Target: DUF4828 domain-containing protein from Enterococcus.

Target sequence: MKKKQEKSFDPSQYQGVWSFIDDNQQNEQLRVSPTFDFSINDHSLGTTLIELNEQQLIVRDHYGYYLTLSYEKMTFYDESTDSTYQIKKIGH

Starting binder sequence: GKVRVELEVFVPKPRLWTDVYFAADAEMKKAGVPEDVAIAVVHGLKEALKSGKPVEVDHEGNKALVEVERKNGDVLVRLYLFVKKLVPQ

Predicted complex (target, then binder):
């Protein structure tokens, strides 16, 4: 009989600093706080946690836009720009 | 009556559309635009950035026309608001 591994992930996999290249070929930083608040380039987005699991983290910003950090795909989707970025973690 | 507010928001070389949203939102707050109206205007600003065309906003009878001009990587936002009331600053 297989054991279930439903919540074996460490939520800290999302927390810290991530980098991505924006639509203008500029290097940007996404910071995910211990409470899963998102900041881009030191500007807090005022986010509320929506979903947190091994595959992805979804938050909703102050303007109501959804932001998705997919650990499975290593992507950051920003609804406020309708853009998806490849990301990599650069700090904790 | 309603109150007319006209704002020009110049955003030099924004890195992200969020930089444009923050700048416009800050100027609307300084002018006394209620927060719920400002959020609706930001939604219209996203649509104007996407399309390059003016966008009309109506939030509970508060109206705005949002225009965006891009030049040399800079963004100029023009907001023509007609709002029910302003909040004290």
């Amino acid at each position: 009989m297989k054991k279930k591994q439903e919540k074996s992930f460490d939520p800290s996999q999302y927390q810290g600093v991530w980098s991505f290249i924006d639509d203008n070929q500029q290097n940007e930083q996404l910071r995910v706080s211990p409470t899963f608040d998102f900041s881009i380039n030191d500007h807090s987005l005022g986010t509320t946690l929506i979903e947190l699991n091994e595959q992805q983290l979804i938050v909703r910003d102050h303007y109501g836009y959804y932001l998705t950090l997919s650990y499975e795909k290593m992507t950051f989707y920003d609804e406020s720009t309708d853009s998806t970025y490849q990301i990599k973690k650069i700090g904790h | 009556g309603k109150v007319r507010v006209e704002l020009e928001v110049f955003v030099p070389k924004p890195r992200l559309w969020t930089d444009v949203y923050f700048a416009a939102d800050a100027e609307m707050k300084k002018a006394g635009v209620p927060e719920d109206v400002a959020i609706a205007v930001v939604h219209g600003l996203k649509e104007a950035l996407k399309s390059g065309k003016p966008v009309e906003v109506d939030h509970e009878g508060n109206k705005a026309l949002v225009e965006v001009e891009r030049k040399n990587g800079d963004v100029l936002v023009r907001l023509y608001l007609f709002v029910k009331k302003l909040v004290p600053q």

All structures and binding outcomes described here were predicted by computation, and none was measured.

## Mutant 1: F22R

Introducing F22R into the binder's first helix increased its predicted affinity for the target. F22 had packed against target H43, L45 and Y63, whereas arginine kept only the contact with H43. The contacts did not explain the gain, although a long polar side chain may have suited the neighborhood of this histidine. The mutant became the parent sequence.

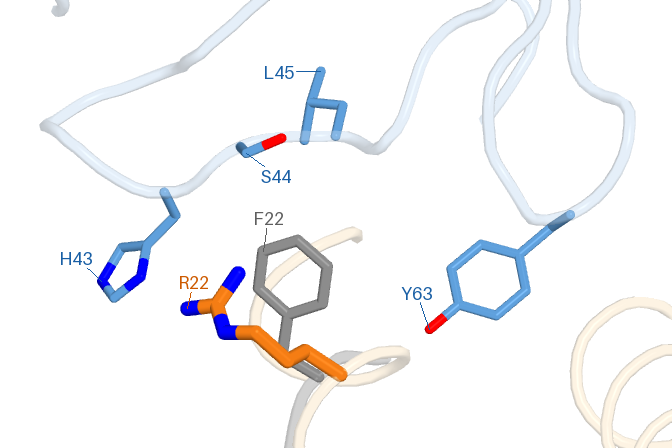
Binder F22R beside target H43, S44, L45 and Y63, with the old side chain in gray, the new one in orange and target residues in blue. The close-ups each come from a single predicted structure, whose polar contacts are dashed; the discussion ignores those that don't recur across predictions.

## Mutant 2: Y21S

For Y21S, also in the first helix, binding was expected to fall far below that of the parent sequence. Y21 had rested against target Y63 and S80 and hydrogen-bonded to the S80 backbone. The mutant could not be placed reliably on the target, probably because serine was too short to fill that space or reach the backbone.

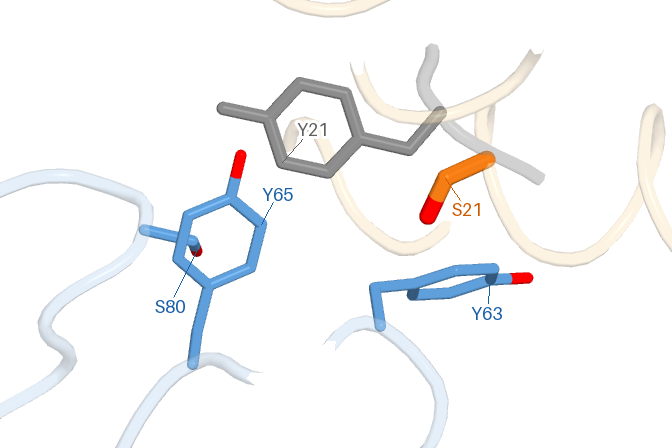
Binder Y21S with target Y63, Y65 and S80.

## Mutant 3: R22K

Following R22K, the modelled complex was much less stable. Lysine gave up the packing against target H43 for a hydrogen bond to the backbone of target S44, and binder R15 lost a hydrogen bond to target Q26. Positive charge alone therefore seemed insufficient, and arginine's flat guanidinium group may have fitted better against the histidine.

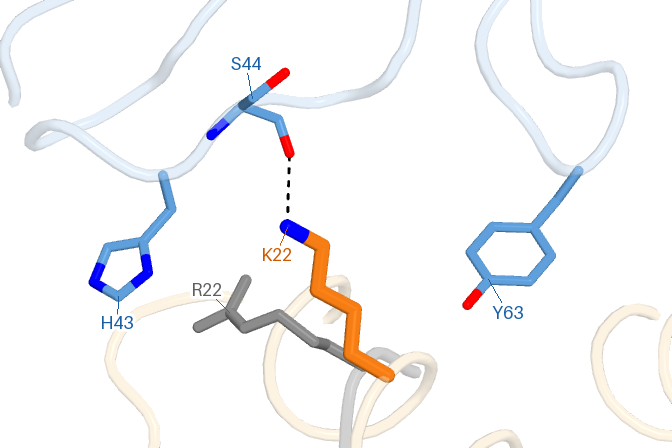
Binder R22K near target H43, S44 and Y63.

## Mutant 4: D25Y

When edited by D25Y in the first helix, the binder was predicted to bind more strongly. Aspartate had touched and hydrogen-bonded to target Y63. Tyrosine packed against both target H62 and Y63 and hydrogen-bonded to H62, suggesting that a broad ring suited this aromatic patch better than a small charged group. D25Y joined F22R in the parent sequence.

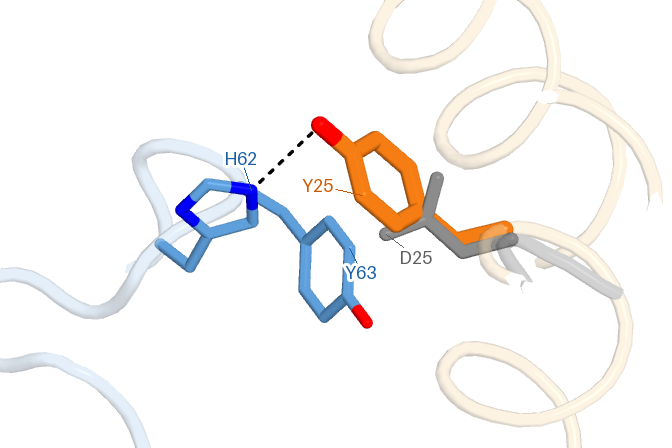
Binder D25Y with target H62 and Y63.

## Mutant 5: L16P

For L16P, in the loop before the first helix, the computed effect on binding was highly unfavorable. Leucine had lain against target D22, E28 and I40, but proline reached only I40. Binder R15 also stopped packing against target E28, although binder R22 gained a hydrogen bond to target H43. Proline's compact, rigid ring probably covered less surface and disturbed the loop.

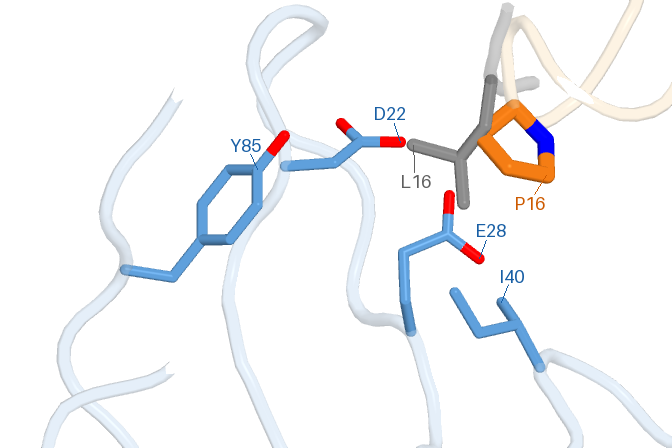
Binder L16P among target D22, E28, I40 and Y85.

## Mutant 6: K46F

With K46F, in the second helix, predicted affinity fell sharply. Lysine had packed against target Y65 and S80, hydrogen-bonded to the backbone of target E79 and formed a salt bridge with target D82. No dependable binding arrangement emerged for phenylalanine, whose bulky ring offered no hydrogen-bond donor to this polar site.

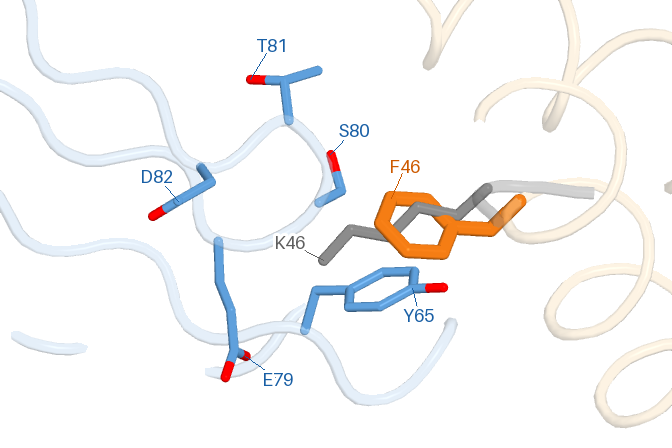
Binder K46F with target Y65, E79, S80, T81 and D82.

## Mutant 7: W17L

Introducing W17L at the start of the first helix greatly decreased predicted affinity. Leucine still touched target T81, as tryptophan had, but binder R15 lost its packing against target E28. This modest change did not fully account for the drop. The large indole may have covered T81 better or helped to position the preceding loop.

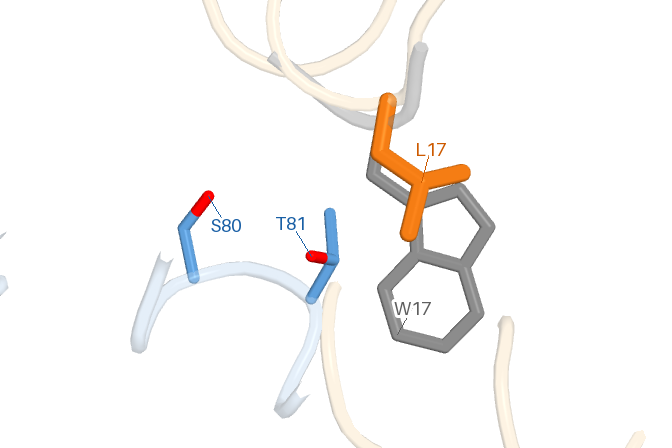
Binder W17L beside target S80 and T81.

## Mutant 8: Y25Q

Once Y25Q was made, binding was expected to decrease steeply relative to the parent sequence. Tyrosine had packed against target H62 and Y63 and hydrogen-bonded to H62, while the glutamine mutant had no convincing placement. Because glutamine can also form hydrogen bonds, the missing ring was the likelier cause.

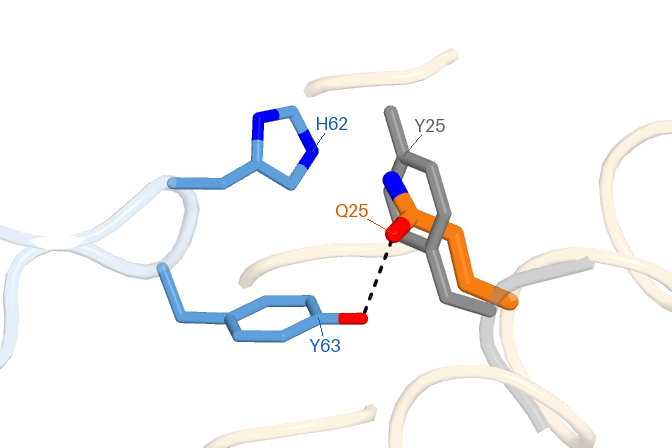
Binder Y25Q near target H62 and Y63.

## Mutant 9: K46I

Following K46I, the complex was predicted to be far less stable. Isoleucine kept the packing against target Y65 but lost lysine's contacts with target E79, S80 and D82. Binder K50 also lost its salt bridge to D82, and binder Y21 traded its packing and backbone hydrogen bond at S80 for a different hydrogen bond to that serine. A short, branched hydrocarbon apparently could not hold this polar region in place.

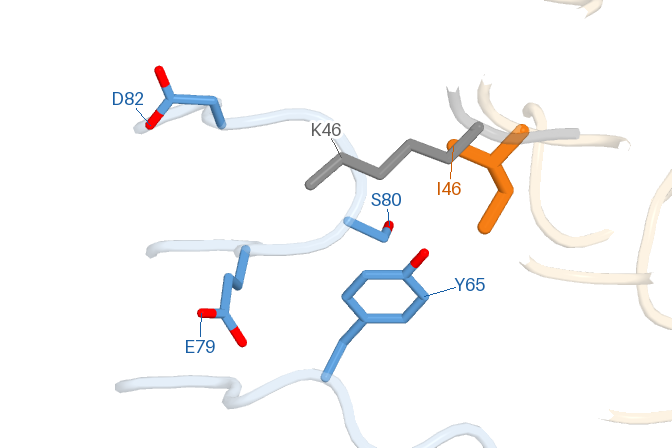
Binder K46I with target Y65, E79, S80 and D82.

## Mutant 10: I39A

When the second helix carried I39A, the binder was predicted to bind much less strongly. Isoleucine had packed against target Y63, and the position of the alanine mutant on the target was uncertain. Trimming the side chain to a methyl group probably left a gap beside a ring that both helices contacted.

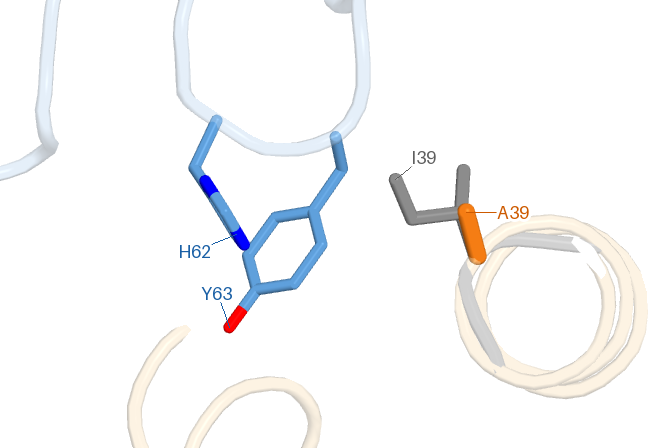
Binder I39A, laid onto the pose of the parent sequence, with target H62 and Y63.

## Mutant 11: K46N

The predicted effect of K46N on binding was strongly unfavorable. Asparagine packed against target Y65 and hydrogen-bonded to it and to the backbone of target S80, but lacked lysine's links to target E79 and D82. Binder K50 lost its salt bridge to D82, and binder Y21 exchanged its bond to the S80 backbone for another with the same residue. The amide was probably too short, despite its polarity.

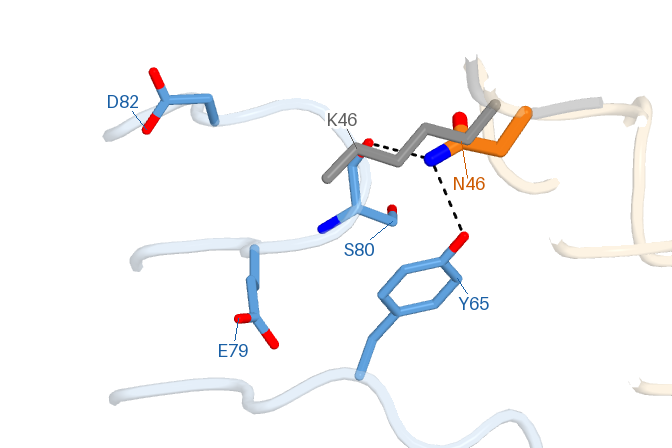
Binder K46N with target Y65, E79, S80 and D82.

## Mutant 12: R15Q

With R15Q, in the loop before the first helix, computed affinity dropped steeply. Arginine had packed against target Q26 and E28, hydrogen-bonded to Q26 and the backbone of target N27, and formed a salt bridge with E28. Shorter and uncharged, glutamine only grazed target D22, N24, E28 and N41, which suggested that the site needed arginine's reach and charge.

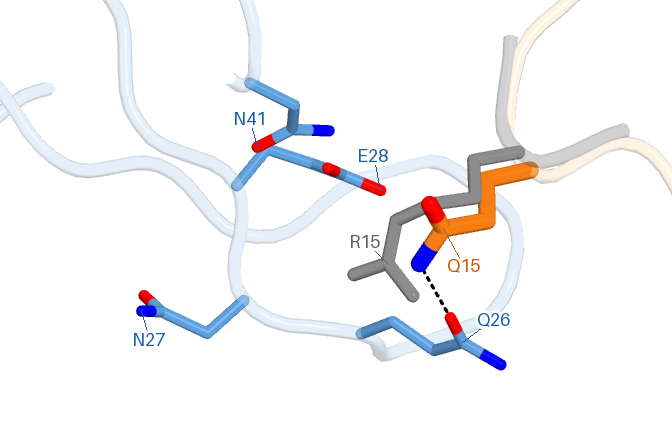
Binder R15Q near target Q26, N27, E28 and N41.

## Mutant 13: R15F

Introducing R15F caused a large decrease in predicted affinity. No reliable complex was obtained. Phenylalanine could reproduce neither arginine's hydrogen bonds to target Q26 and N27 nor its salt bridge with target E28, so bulk alone appeared to be a poor replacement.

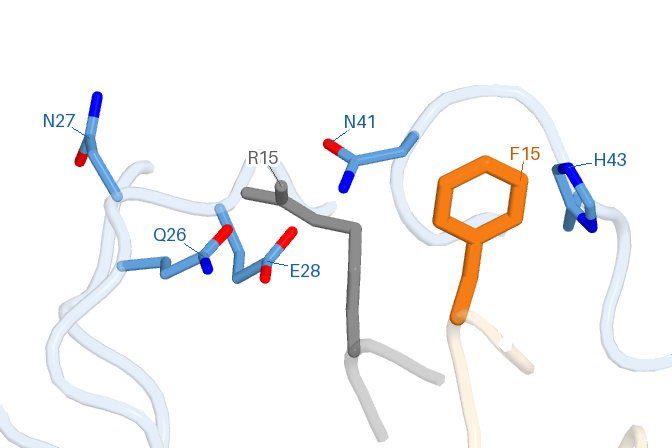
Binder R15F with target Q26, N27, E28, N41 and H43.

## Mutant 14: K46H

For K46H, expected binding was far weaker than for the parent sequence. Histidine retained lysine's packing against target Y65 and S80 and hydrogen-bonded to Y65 and the S80 backbone. Like asparagine, however, it missed the backbone of target E79 and the salt bridge with target D82, again pointing to insufficient reach.

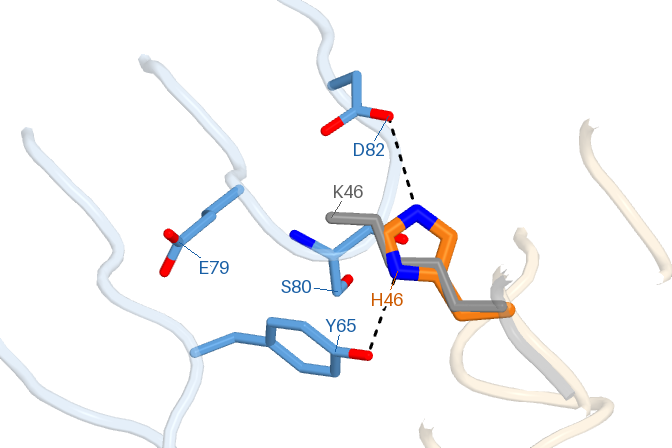
Binder K46H with target Y65, E79, S80 and D82.

## Mutant 15: T18R

Following T18R in the first helix, the modelled complex was more stable. Threonine had only brushed target L45 and Y63. Arginine packed against L45, formed salt bridges with target D61 and D78 and hydrogen-bonded to target S80, while binder R22 gained a hydrogen bond to target H43. Engaging the aspartates presumably outweighed the loss of binder L16's packing against target I40 and binder Y25's hydrogen bond to target H62. T18R was added to the parent sequence.

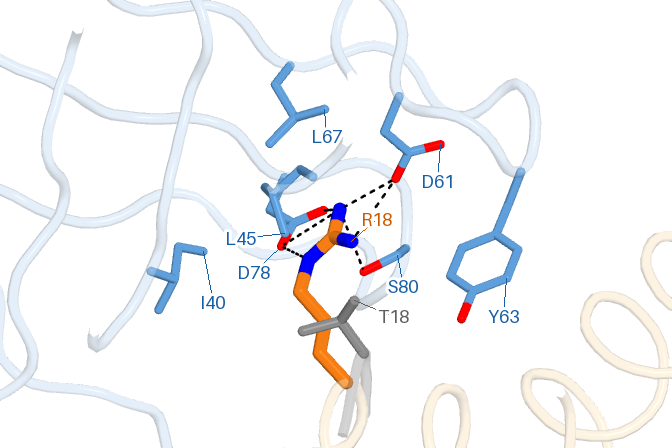
Binder T18R among target I40, L45, D61, Y63, L67, D78 and S80.

## Mutant 16: R22H

When edited by R22H, the binder was predicted to bind less strongly. Histidine both packed against and hydrogen-bonded to target H43, just as arginine had. The contacts therefore did not explain the decline.

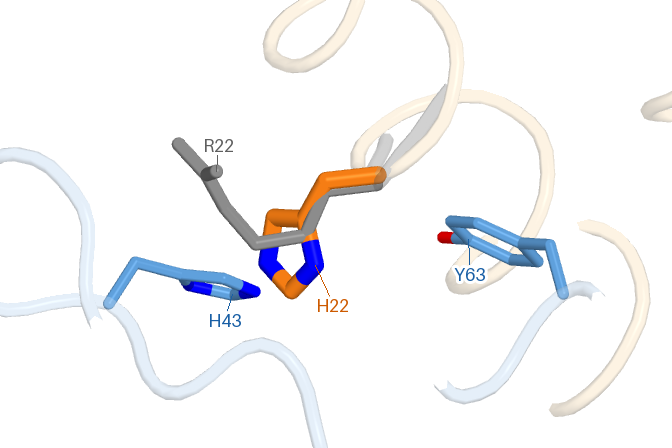
Binder R22H beside target H43 and Y63.

## Mutant 17: R22Y

For R22Y, the computed effect on binding was unfavorable. Tyrosine kept the packing against target H43 but lost arginine's hydrogen bond to it. That loss was unlikely to be the whole explanation, since histidine had kept the bond and also fallen short. Arginine's combination of length, charge and a flat tip may have mattered more.

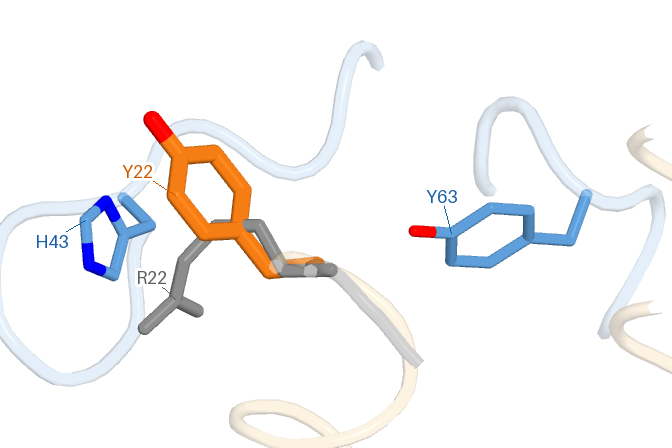
Binder R22Y beside target H43 and Y63.

## Mutant 18: K46Q

With K46Q, predicted affinity stayed about where it was. Glutamine lost the salt bridge with target D82 but kept the packing against target Y65 and S80 and the hydrogen bond to the backbone of target E79. It also added hydrogen bonds to Y65 and the S80 backbone. No other replacement had been seen to reach E79, so a long, flexible donor seemed more important than charge. The parent sequence retained K46.

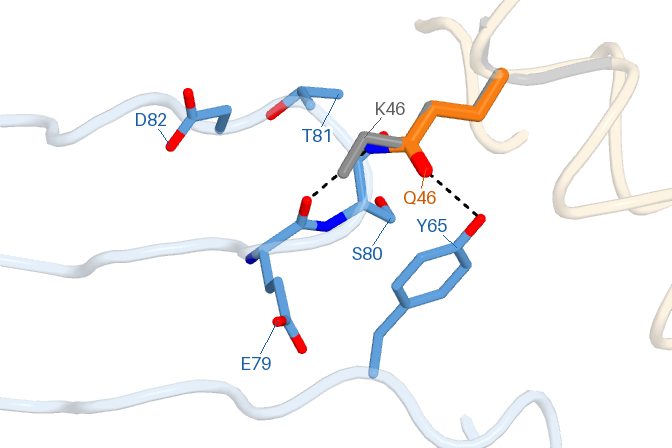
Binder K46Q with target Y65, E79, S80, T81 and D82.

## Mutant 19: Y25F

Introducing Y25F left predicted affinity essentially unchanged. In this parent sequence, tyrosine packed against target H62 and Y63 without a hydrogen bond, and phenylalanine kept only the Y63 contact. A ring against Y63 thus appeared sufficient, with the hydroxyl adding little. Y25 was retained.

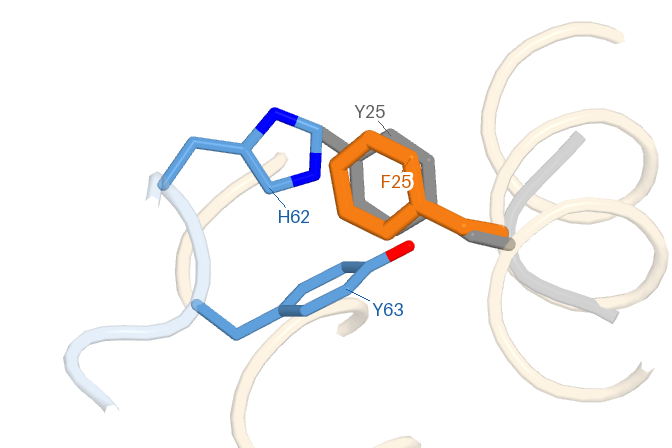
Binder Y25F with target H62 and Y63.

## Final design and target preferences

The best design was mutant 15, which combined T18R, F22R and D25Y and was predicted to bind far better than the starting binder, with a confidently modelled interface.

Final binder sequence: GKVRVELEVFVPKPRLWRDVYRAAYAEMKKAGVPEDVAIAVVHGLKEALKSGKPVEVDHEGNKALVEVERKNGDVLVRLYLFVKKLVPQ

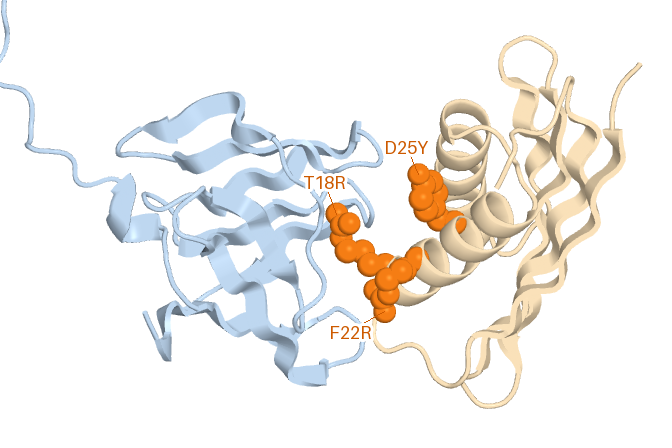
The whole final complex, with the target in pale blue, the binder in pale orange and side chains that differ from the start as orange spheres.

The predictions favored long polar side chains at the target's acidic and polar sites. Binder R15 paired with target E28, R18 reached target D61 and D78, and R22 lay against target H43, where lysine and aromatic residues did less well. Binder position 46 called for lysine or glutamine, long enough to donate a hydrogen bond to the backbone of target E79.

Around target Y63, the predictions favored ample packing from binder Y21, I39 and either tyrosine or phenylalanine at position 25. They also favored keeping binder L16 against target D22 and E28, and binder W17 against target T81. Binder V42, H43 and K50 contacted the target too, but were never varied.

The substitutions to avoid, on these predictions, were smaller side chains at binder positions 17, 21 and 39, proline at 16, glutamine or phenylalanine at 15, non-aromatic polar residues at 25, and short polar, branched or aromatic side chains at 46.